# Reading an antibody interface on an HSP90-like ATPase domain

The covered surface was mostly a face of beta strands, mixing acidic and basic side chains with a few hydrophobic ones, with a helix along one side. It belonged to a histidine kinase/HSP90-like ATPase domain-containing protein from Eubacteriales, and the binder was an antibody Fv. Nothing here was assayed: both the structures and the verdicts came from computation.

Target sequence: MNRMSLTVPASDEWGLVVRTSLGAVGVMANLSLDVIDDLRSAVEEAFDLVTHQERLVEKVTLSCKIEDGLIHIILEAQRAPDAQACDLMDPEVAQLIIGTLVTEVKLEGDQCGIYTVKMSLPTGA

Starting Fv: VH: QVQLQESGPGLVQPSQSLSITCTVSGFSLTDVFIHWVRQSPGKGLEWLGVIYLAGSSAYNAAFISRLSISKDNSKSQVFFKMNSLQTNDTAIYFCVRETDDTNALDYWGQGTLVTVSA VL: DVLMTQTPLSLPVSLGDQASISCRSSQTLQDLSGWIDLEWYLQKPGQSPKLLIYKISKRFSGVPDRFSGSGSGTDFTLKISRVEAADLGVYYCFQGLFLPHTFGGGTKLEIK

Predicted structure:
Amino acid sequence: MNRMSLTVPASDEWGLVVRTSLGAVGVMANLSLDVIDDLRSAVEEAFDLVTHQERLVEKVTLSCKIEDGLIHIILEAQRAPDAQACDLMDPEVAQLIIGTLVTEVKLEGDQCGIYTVKMSLPTGA
Amino acid sequence: QVQLQESGPGLVQPSQSLSITCTVSGFSLTDVFIHWVRQSPGKGLEWLGVIYLAGSSAYNAAFISRLSISKDNSKSQVFFKMNSLQTNDTAIYFCVRETDDTNALDYWGQGTLVTVSA
Amino acid sequence: DVLMTQTPLSLPVSLGDQASISCRSSQTLQDLSGWIDLEWYLQKPGQSPKLLIYKISKRFSGVPDRFSGSGSGTDFTLKISRVEAADLGVYYCFQGLFLPHTFGGGTKLEIK
């Protein structure tokens, strides 16, 4: 099984590490440079989306798997265990942007924010 | 072979806590989401929550105040805990797998019956 | 919560008949990014539910081609072209797009 997993602190400078790592995965999966640029932009939006919410996010985990001609990407926010009262949130713009950059995207969240982003797109292999 | 098996107490008194352990084999918990679903005569199938790859969880809002889901990847076990049980929590409780392949509930445990009675 | 309404609640058939089961959602099962998540499950007596169809129309591994799913928006259908004894049980539709995820009330496929 070809799965990579990377956990980083939930801060902007560590978002660079996530994007760079995914760029390397894209090269390994024989994606074109244009598709790799779209993927990195989608992951940048996803990282911003999960880290900019009302509930404290401590870490972000990137998971990548290549299977059956697809690359599957999951970005998961590990939020602090204590619940906070939150207002309802609706991140429509980020969802639309990510959806134009990859084949499929699913966002999961609650009234505090989005904590999981699933993405997939075809590989070159 | 993919397998999920729930192990629970069977009988619980009202106001007590429920703990169920789901033991999995044939796959790694680092590769899948595990959902919890219950089935009762009055409410049919109800989705309760999910634990993701890195151990974060999401819950049905109706249960969020009294439900926690955790896992131990090295033991291939997922833990379900629900507090403050009442008689209408009597149900068969399932742990259920989701993978990237389908993004659906592809394999279910056999379920464990939990009866809540005074 | 997204309400999933199945009709009929009970569907008596003779073996070899075609069967059709309807599922209607209270809102469109496609998000802003185009993600679609409508699934069908069969629960035989004394067993756990088993996945038949995902993403409206894709058959899970090992599911015979006499099962087909279709639909869009809020209206979805499961068809069985020639019912066999192994197909009897309760069918559930399910949406995995919006939290909480929700099941339909079930349709019992049974012999006349």

Numbering runs sequentially along each chain, without an antibody scheme. Binder residues are marked heavy-chain or light-chain, and unmarked residues are the target's. Each candidate was built on and compared with the reference, meaning the best design up to that point.

At the start, CDR-H2 lay against the strand carrying E76, while heavy-chain acids faced R3, K65 and K118. The light chain covered E104 through K106 and reached the helix at E92, Q95 and L96.

## The basic patch and the CDR-H2 strand contact

Heavy-chain D100R + light-chain L32F was predicted to come out far behind the reference. The CDR-H3 aspartate had formed salt bridges with R3 and K65, whereas arginine only rested against K65, H72 and I74. In CDR-L1, phenylalanine kept the leucine's contact with E92 but lost Q95 and L96. Putting a positive charge into a basic patch was a plausible cause, though the two substitutions were not separated.

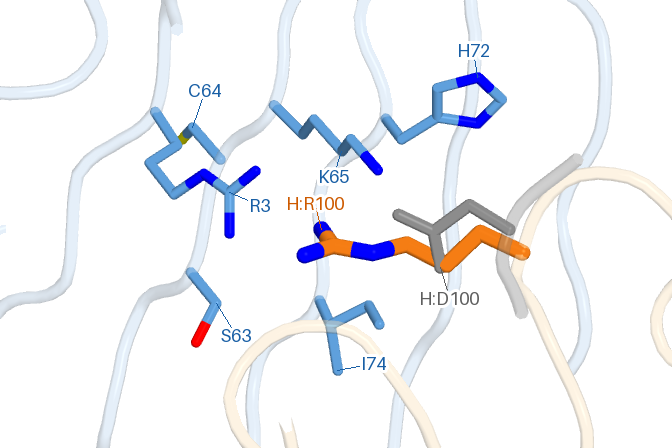
Heavy-chain D100R near target R3, K65, H72 and I74, with the old side chain gray, the new one orange and target residues blue. Throughout, dashed lines are the polar contacts of just the one model drawn; some don't hold up in repeat predictions, and the text doesn't count them.

With heavy-chain D31F + A54R, binding was expected to fall sharply. The CDR-H1 aspartate had paired with R3, and the CDR-H2 alanine had fitted against T61, E76 and Q78, its backbone hydrogen-bonding to E76. No reliable pose emerged, so losing the charge pair and crowding a small site both remained possible explanations.

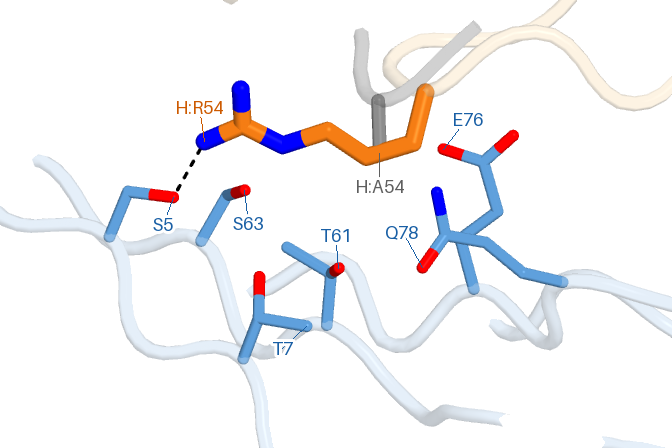
Heavy-chain A54R with target T61, S63, E76 and Q78.

Taking on heavy-chain G55I + light-chain L97Y meant a large predicted loss of binding. The glycine had made a backbone hydrogen bond to E76, while the CDR-L3 leucine had only grazed K106. Both replacements added bulk, but the complex could not be placed with confidence and neither could be singled out.

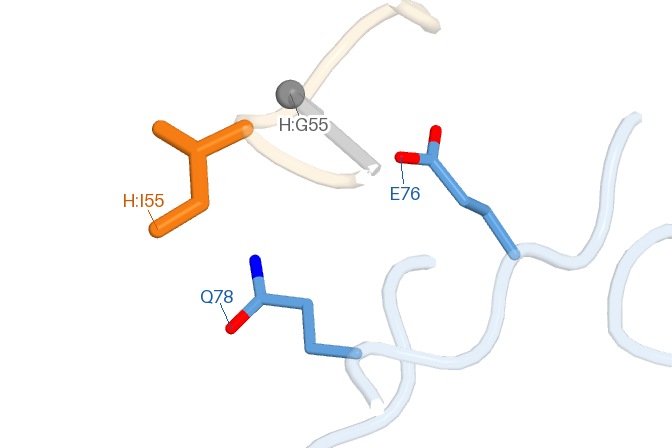
Heavy-chain G55I beside target E76 and Q78.

Heavy-chain S56K, on its own, was computed to finish well behind the reference. Serine had sat against E76 and hydrogen-bonded to it through both backbone and side chain. Lysine might seem a natural partner for a glutamate, yet it left no dependable pose. I inferred that the short hydroxyl's fit mattered more than opposite charge.

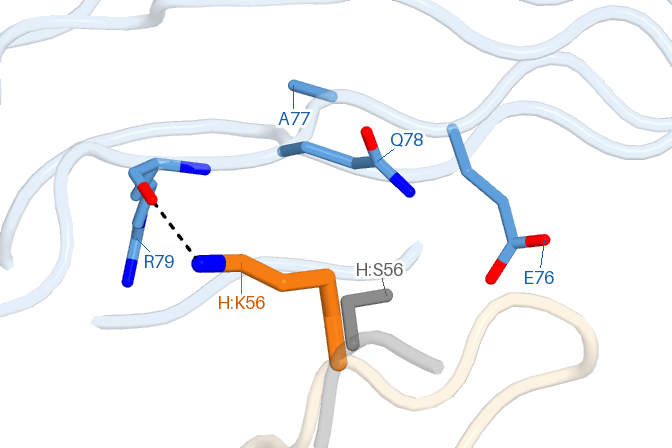
Heavy-chain S56K among target E76, A77, Q78 and R79.

For heavy-chain L53F + S56Y, expected binding dropped steeply. The leucine had lain on I74, with its backbone bonded to E76, and the neighboring substitution again removed the serine. The binding mode became uncertain. Tyrosine retained a hydroxyl but held it much farther from the backbone, and either ring may have been too large here.

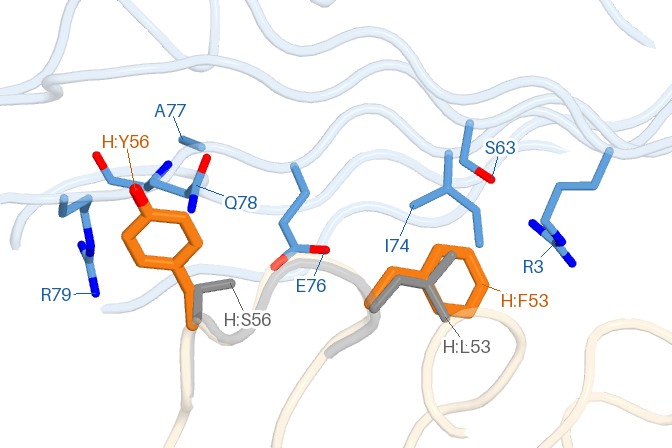
Heavy-chain L53F + S56Y laid onto the earlier design's pose, with target R3, I74, E76 and Q78.

## CDR-L1, the helix and the heavy-chain loops

Heavy-chain N103D + light-chain L32S brought a predicted improvement in binding. In CDR-H3, the asparagine's hydrogen bond to K118 became a salt bridge, adding charge complementarity with almost no change in shape. The light-chain serine gave up the leucine's packing on Q95 and L96, stayed against E92 and hydrogen-bonded to Q95, which seemed reasonable for a largely polar stretch of helix. Either could have supplied the gain, and both entered the reference.

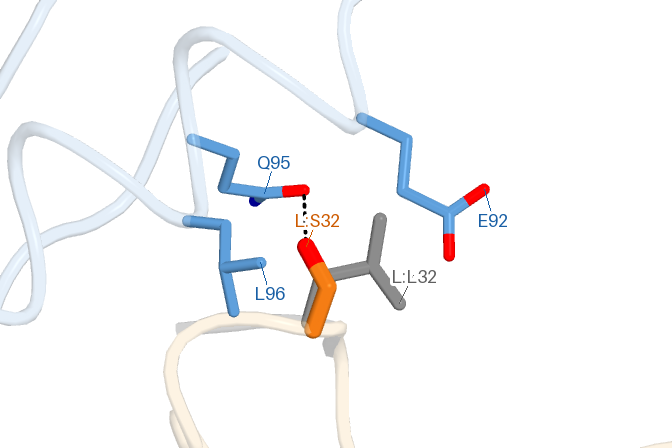
Light-chain L32S facing target E92, Q95 and L96.

Heavy-chain D31K + S56D was modelled as falling far short of this new reference. The aspartate had touched M1 and paired with R3, and the serine had still been bonded to E76. No trustworthy pose remained. Each substitution would have set like charges together, although repulsion could not be the whole story at heavy-chain 56, where lysine had also fared badly.

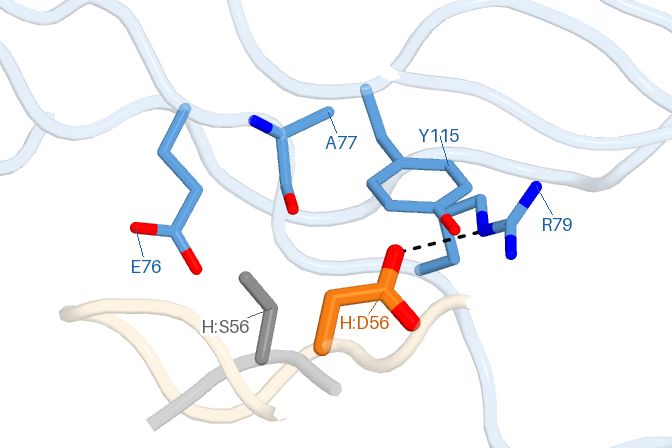
Heavy-chain S56D near target E76, A77, R79 and Y115.

With heavy-chain L53M + G55N, binding was expected to stay about level. Methionine kept the I74 contact and also reached R3, and both positions retained their backbone bonds to E76. Heavy-chain D101 gained a salt bridge with K65. The loop apparently accommodated a flexible chain and an asparagine, which can adopt some of glycine's unusual backbone angles. Neither was kept.

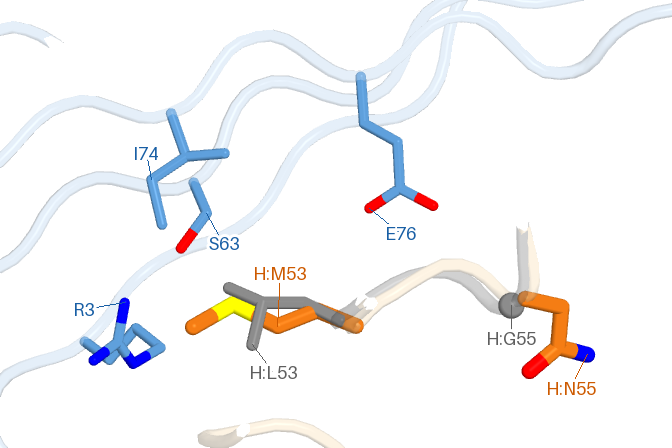
Heavy-chain L53M + G55N with target R3, S63, I74 and E76.

Light-chain D31N alone yielded a predicted gain. Aspartate had touched and hydrogen-bonded to Q95, whereas asparagine bonded to the backbone of V105. An amide can donate a hydrogen bond, which a carboxylate cannot, and removing a negative charge probably also suited this acidic neighborhood. Light-chain S33 settled against E104 and V105, and heavy-chain D101 paired with K65. The light-chain S32 bond to Q95 and the light-chain K55 salt bridge with E104 were lost, but the substitution was carried forward.

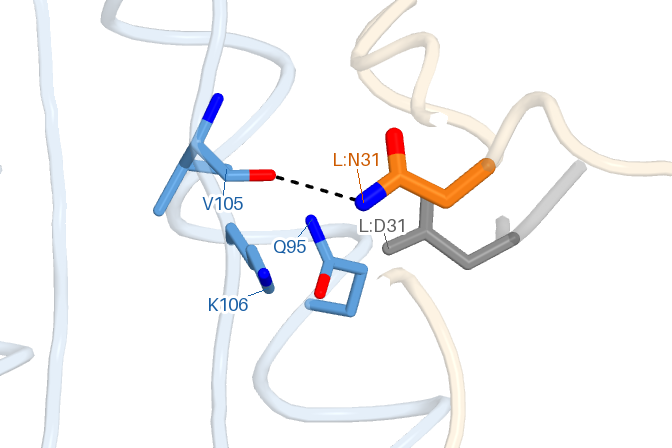
Light-chain D31N beside target Q95, V105 and K106.

## The sheet face and the loop beyond E108

Heavy-chain D31T + Y52R was predicted to trail the reference. Threonine still touched R3 but could not form the salt bridge. The CDR-H2 tyrosine had covered E76, E108, Y115 and T116 and hydrogen-bonded to E108. Arginine made a salt bridge with E108 and bonded to Y115 and T116, but no longer lay on E76. The new polar contacts apparently did not repay the loss of the ring, the aspartate or both.

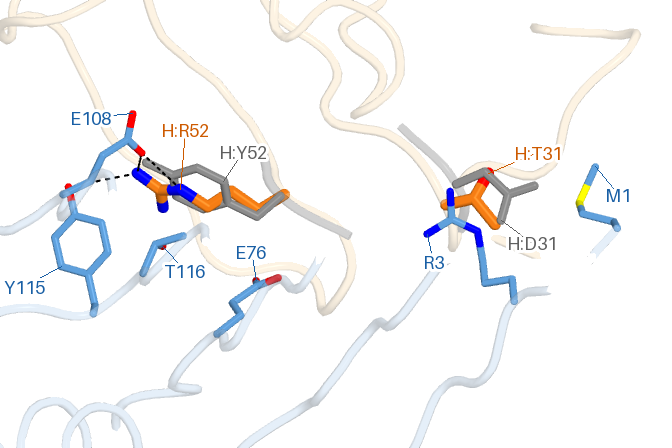
Heavy-chain D31T + Y52R with target R3, E76, E108, Y115 and T116.

For heavy-chain G55P + light-chain L99Y, computed binding was essentially unchanged. Proline, lacking a backbone NH, lost the glycine's bond to E76, and the adjacent CDR-H2 residues shed some contacts. The CDR-L3 leucine had only brushed E108, G109 and Y115, while tyrosine rested on G109. Heavy-chain A58 and Y59 also engaged the G109 and D110 loop. Gains and losses may have cancelled, and the reference stayed as it was.

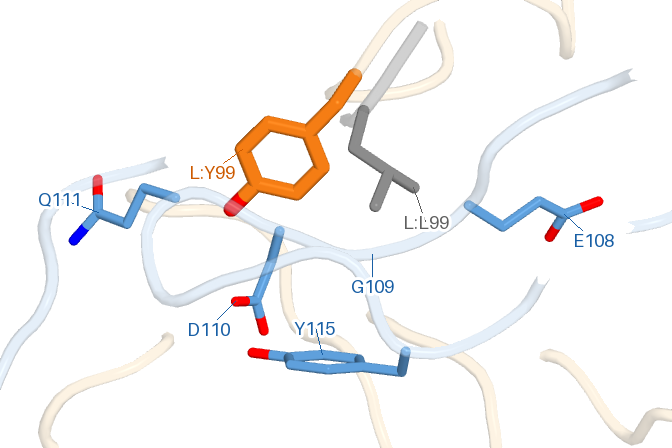
Light-chain L99Y near target E108, G109, D110 and Y115.

Heavy-chain L53Y carried a large predicted loss of binding. Tyrosine preserved the leucine's I74 contact and backbone bond to E76, and added R3 and S63, so the contacts did not explain the drop. Since methionine had been tolerated and phenylalanine had appeared in another poor candidate, I suspected that this site disfavored a rigid ring.

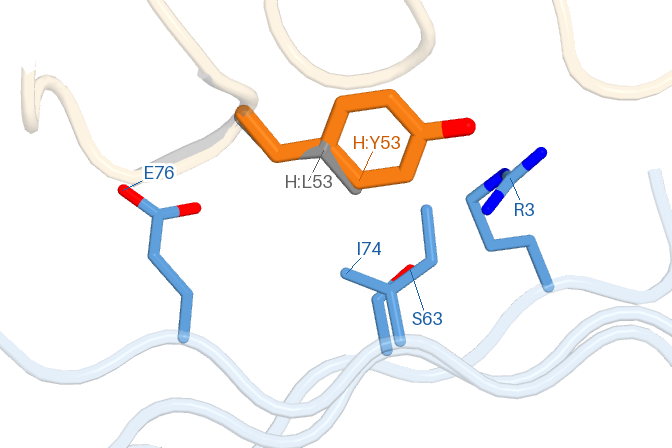
Heavy-chain L53Y with target R3, S63, I74 and E76.

Heavy-chain F33W + light-chain G96I was expected to land behind the reference. The CDR-H1 phenylalanine had spanned I74 and K118, whereas tryptophan lay on T116 and K118 and left I74. Heavy-chain Y52 lost T116, and heavy-chain A54 lost contacts with T61 and Q78. The CDR-L3 isoleucine kept the glycine's backbone bond to K106. The larger ring may have displaced CDR-H2, but the isoleucine could not be excluded as a cause.

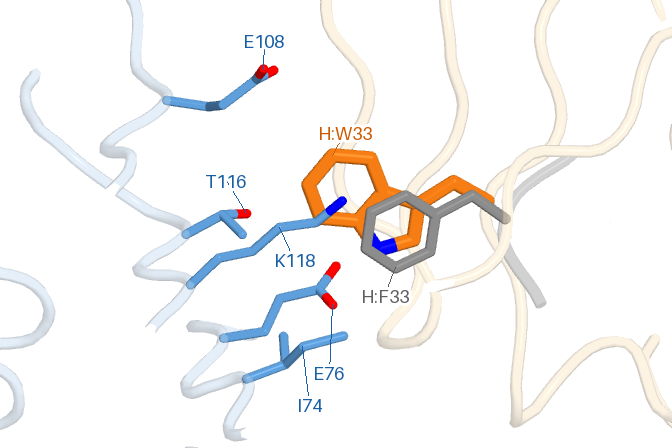
Heavy-chain F33W among target I74, E108, T116 and K118.

With heavy-chain A58D, predicted binding decreased greatly. Alanine had rested on Y115. The aspartate variant docked differently, forming salt bridges with the target's R55 and R79 while sitting close to the like charge of D110. Those bridges belonged to another pose, and I took the shift to mean that a carboxylate fitted poorly in the original site.

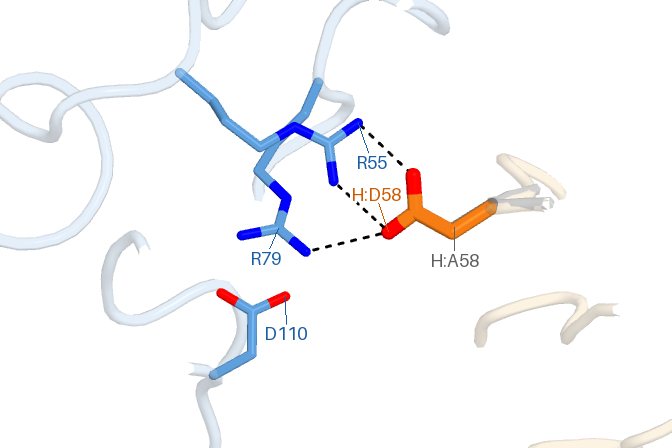
Heavy-chain A58D with target R55, R79 and D110, the old binder laid onto the new pose.

Light-chain I36V + L99S gave a predicted improvement. Neither isoleucine nor valine at the CDR-L1 position held a steady target contact, and serine in CDR-L3 only skimmed G109 and D110. The visible changes lay elsewhere: heavy-chain A58 settled on G109 and D110, and heavy-chain Y52 traded its hydrogen bond with E108 for one to the G109 backbone. Light-chain H101 also lost its bond to E108. An indirect reseating seemed likely, though similar heavy-chain A58 contacts had appeared in the tyrosine-bearing candidate without a net gain. Both substitutions were kept, with the credit unresolved.

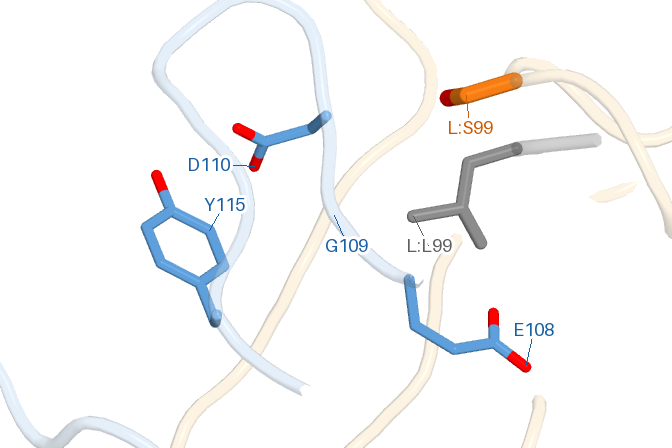
Light-chain L99S near target E108, G109, D110 and Y115.

## The assembled interface

That last candidate was the best overall, combining heavy-chain N103D with light-chain D31N + L32S + I36V + L99S. It was predicted to bind far better than the starting Fv, with a confidently modelled interface.

Final Fv: VH: QVQLQESGPGLVQPSQSLSITCTVSGFSLTDVFIHWVRQSPGKGLEWLGVIYLAGSSAYNAAFISRLSISKDNSKSQVFFKMNSLQTNDTAIYFCVRETDDTDALDYWGQGTLVTVSA VL: DVLMTQTPLSLPVSLGDQASISCRSSQTLQNSSGWVDLEWYLQKPGQSPKLLIYKISKRFSGVPDRFSGSGSGTDFTLKISRVEAADLGVYYCFQGLFSPHTFGGGTKLEIK

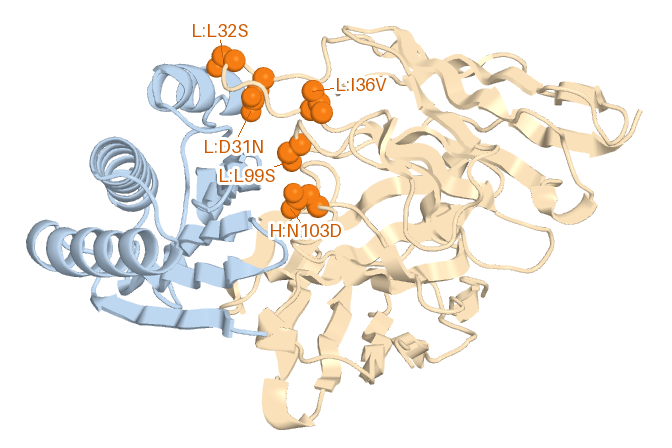
The whole final complex, with the target pale blue, the binder pale orange and side chains that differ from the start as orange spheres.

The predictions favored acids facing the target's basic residues: heavy-chain D31 and D100 at R3, heavy-chain D100 and D101 at K65, heavy-chain E98 and D103 at K118, and light-chain D37 at K106. They also favored a compact CDR-H2 along E76, with serine at heavy-chain 56, alanine at heavy-chain 54 and 58, and leucine or methionine at heavy-chain 53. Heavy-chain 55 was more permissive, accepting asparagine or proline in paired substitutions.

Heavy-chain F33 and Y52 supplied aromatic cover on the sheet, as did the unvaried light-chain W35. Around the helix and V105, a neutral amide was preferred at light-chain 31, and small polar residues at light-chain 32 and 99 featured in the improved pairs.

The changes to avoid, on these predictions, were rings at heavy-chain 53, charged or bulky replacements for heavy-chain S56 and an acid at heavy-chain 58. Removing the acids facing R3 also looked unfavorable, though that evidence came only from paired substitutions.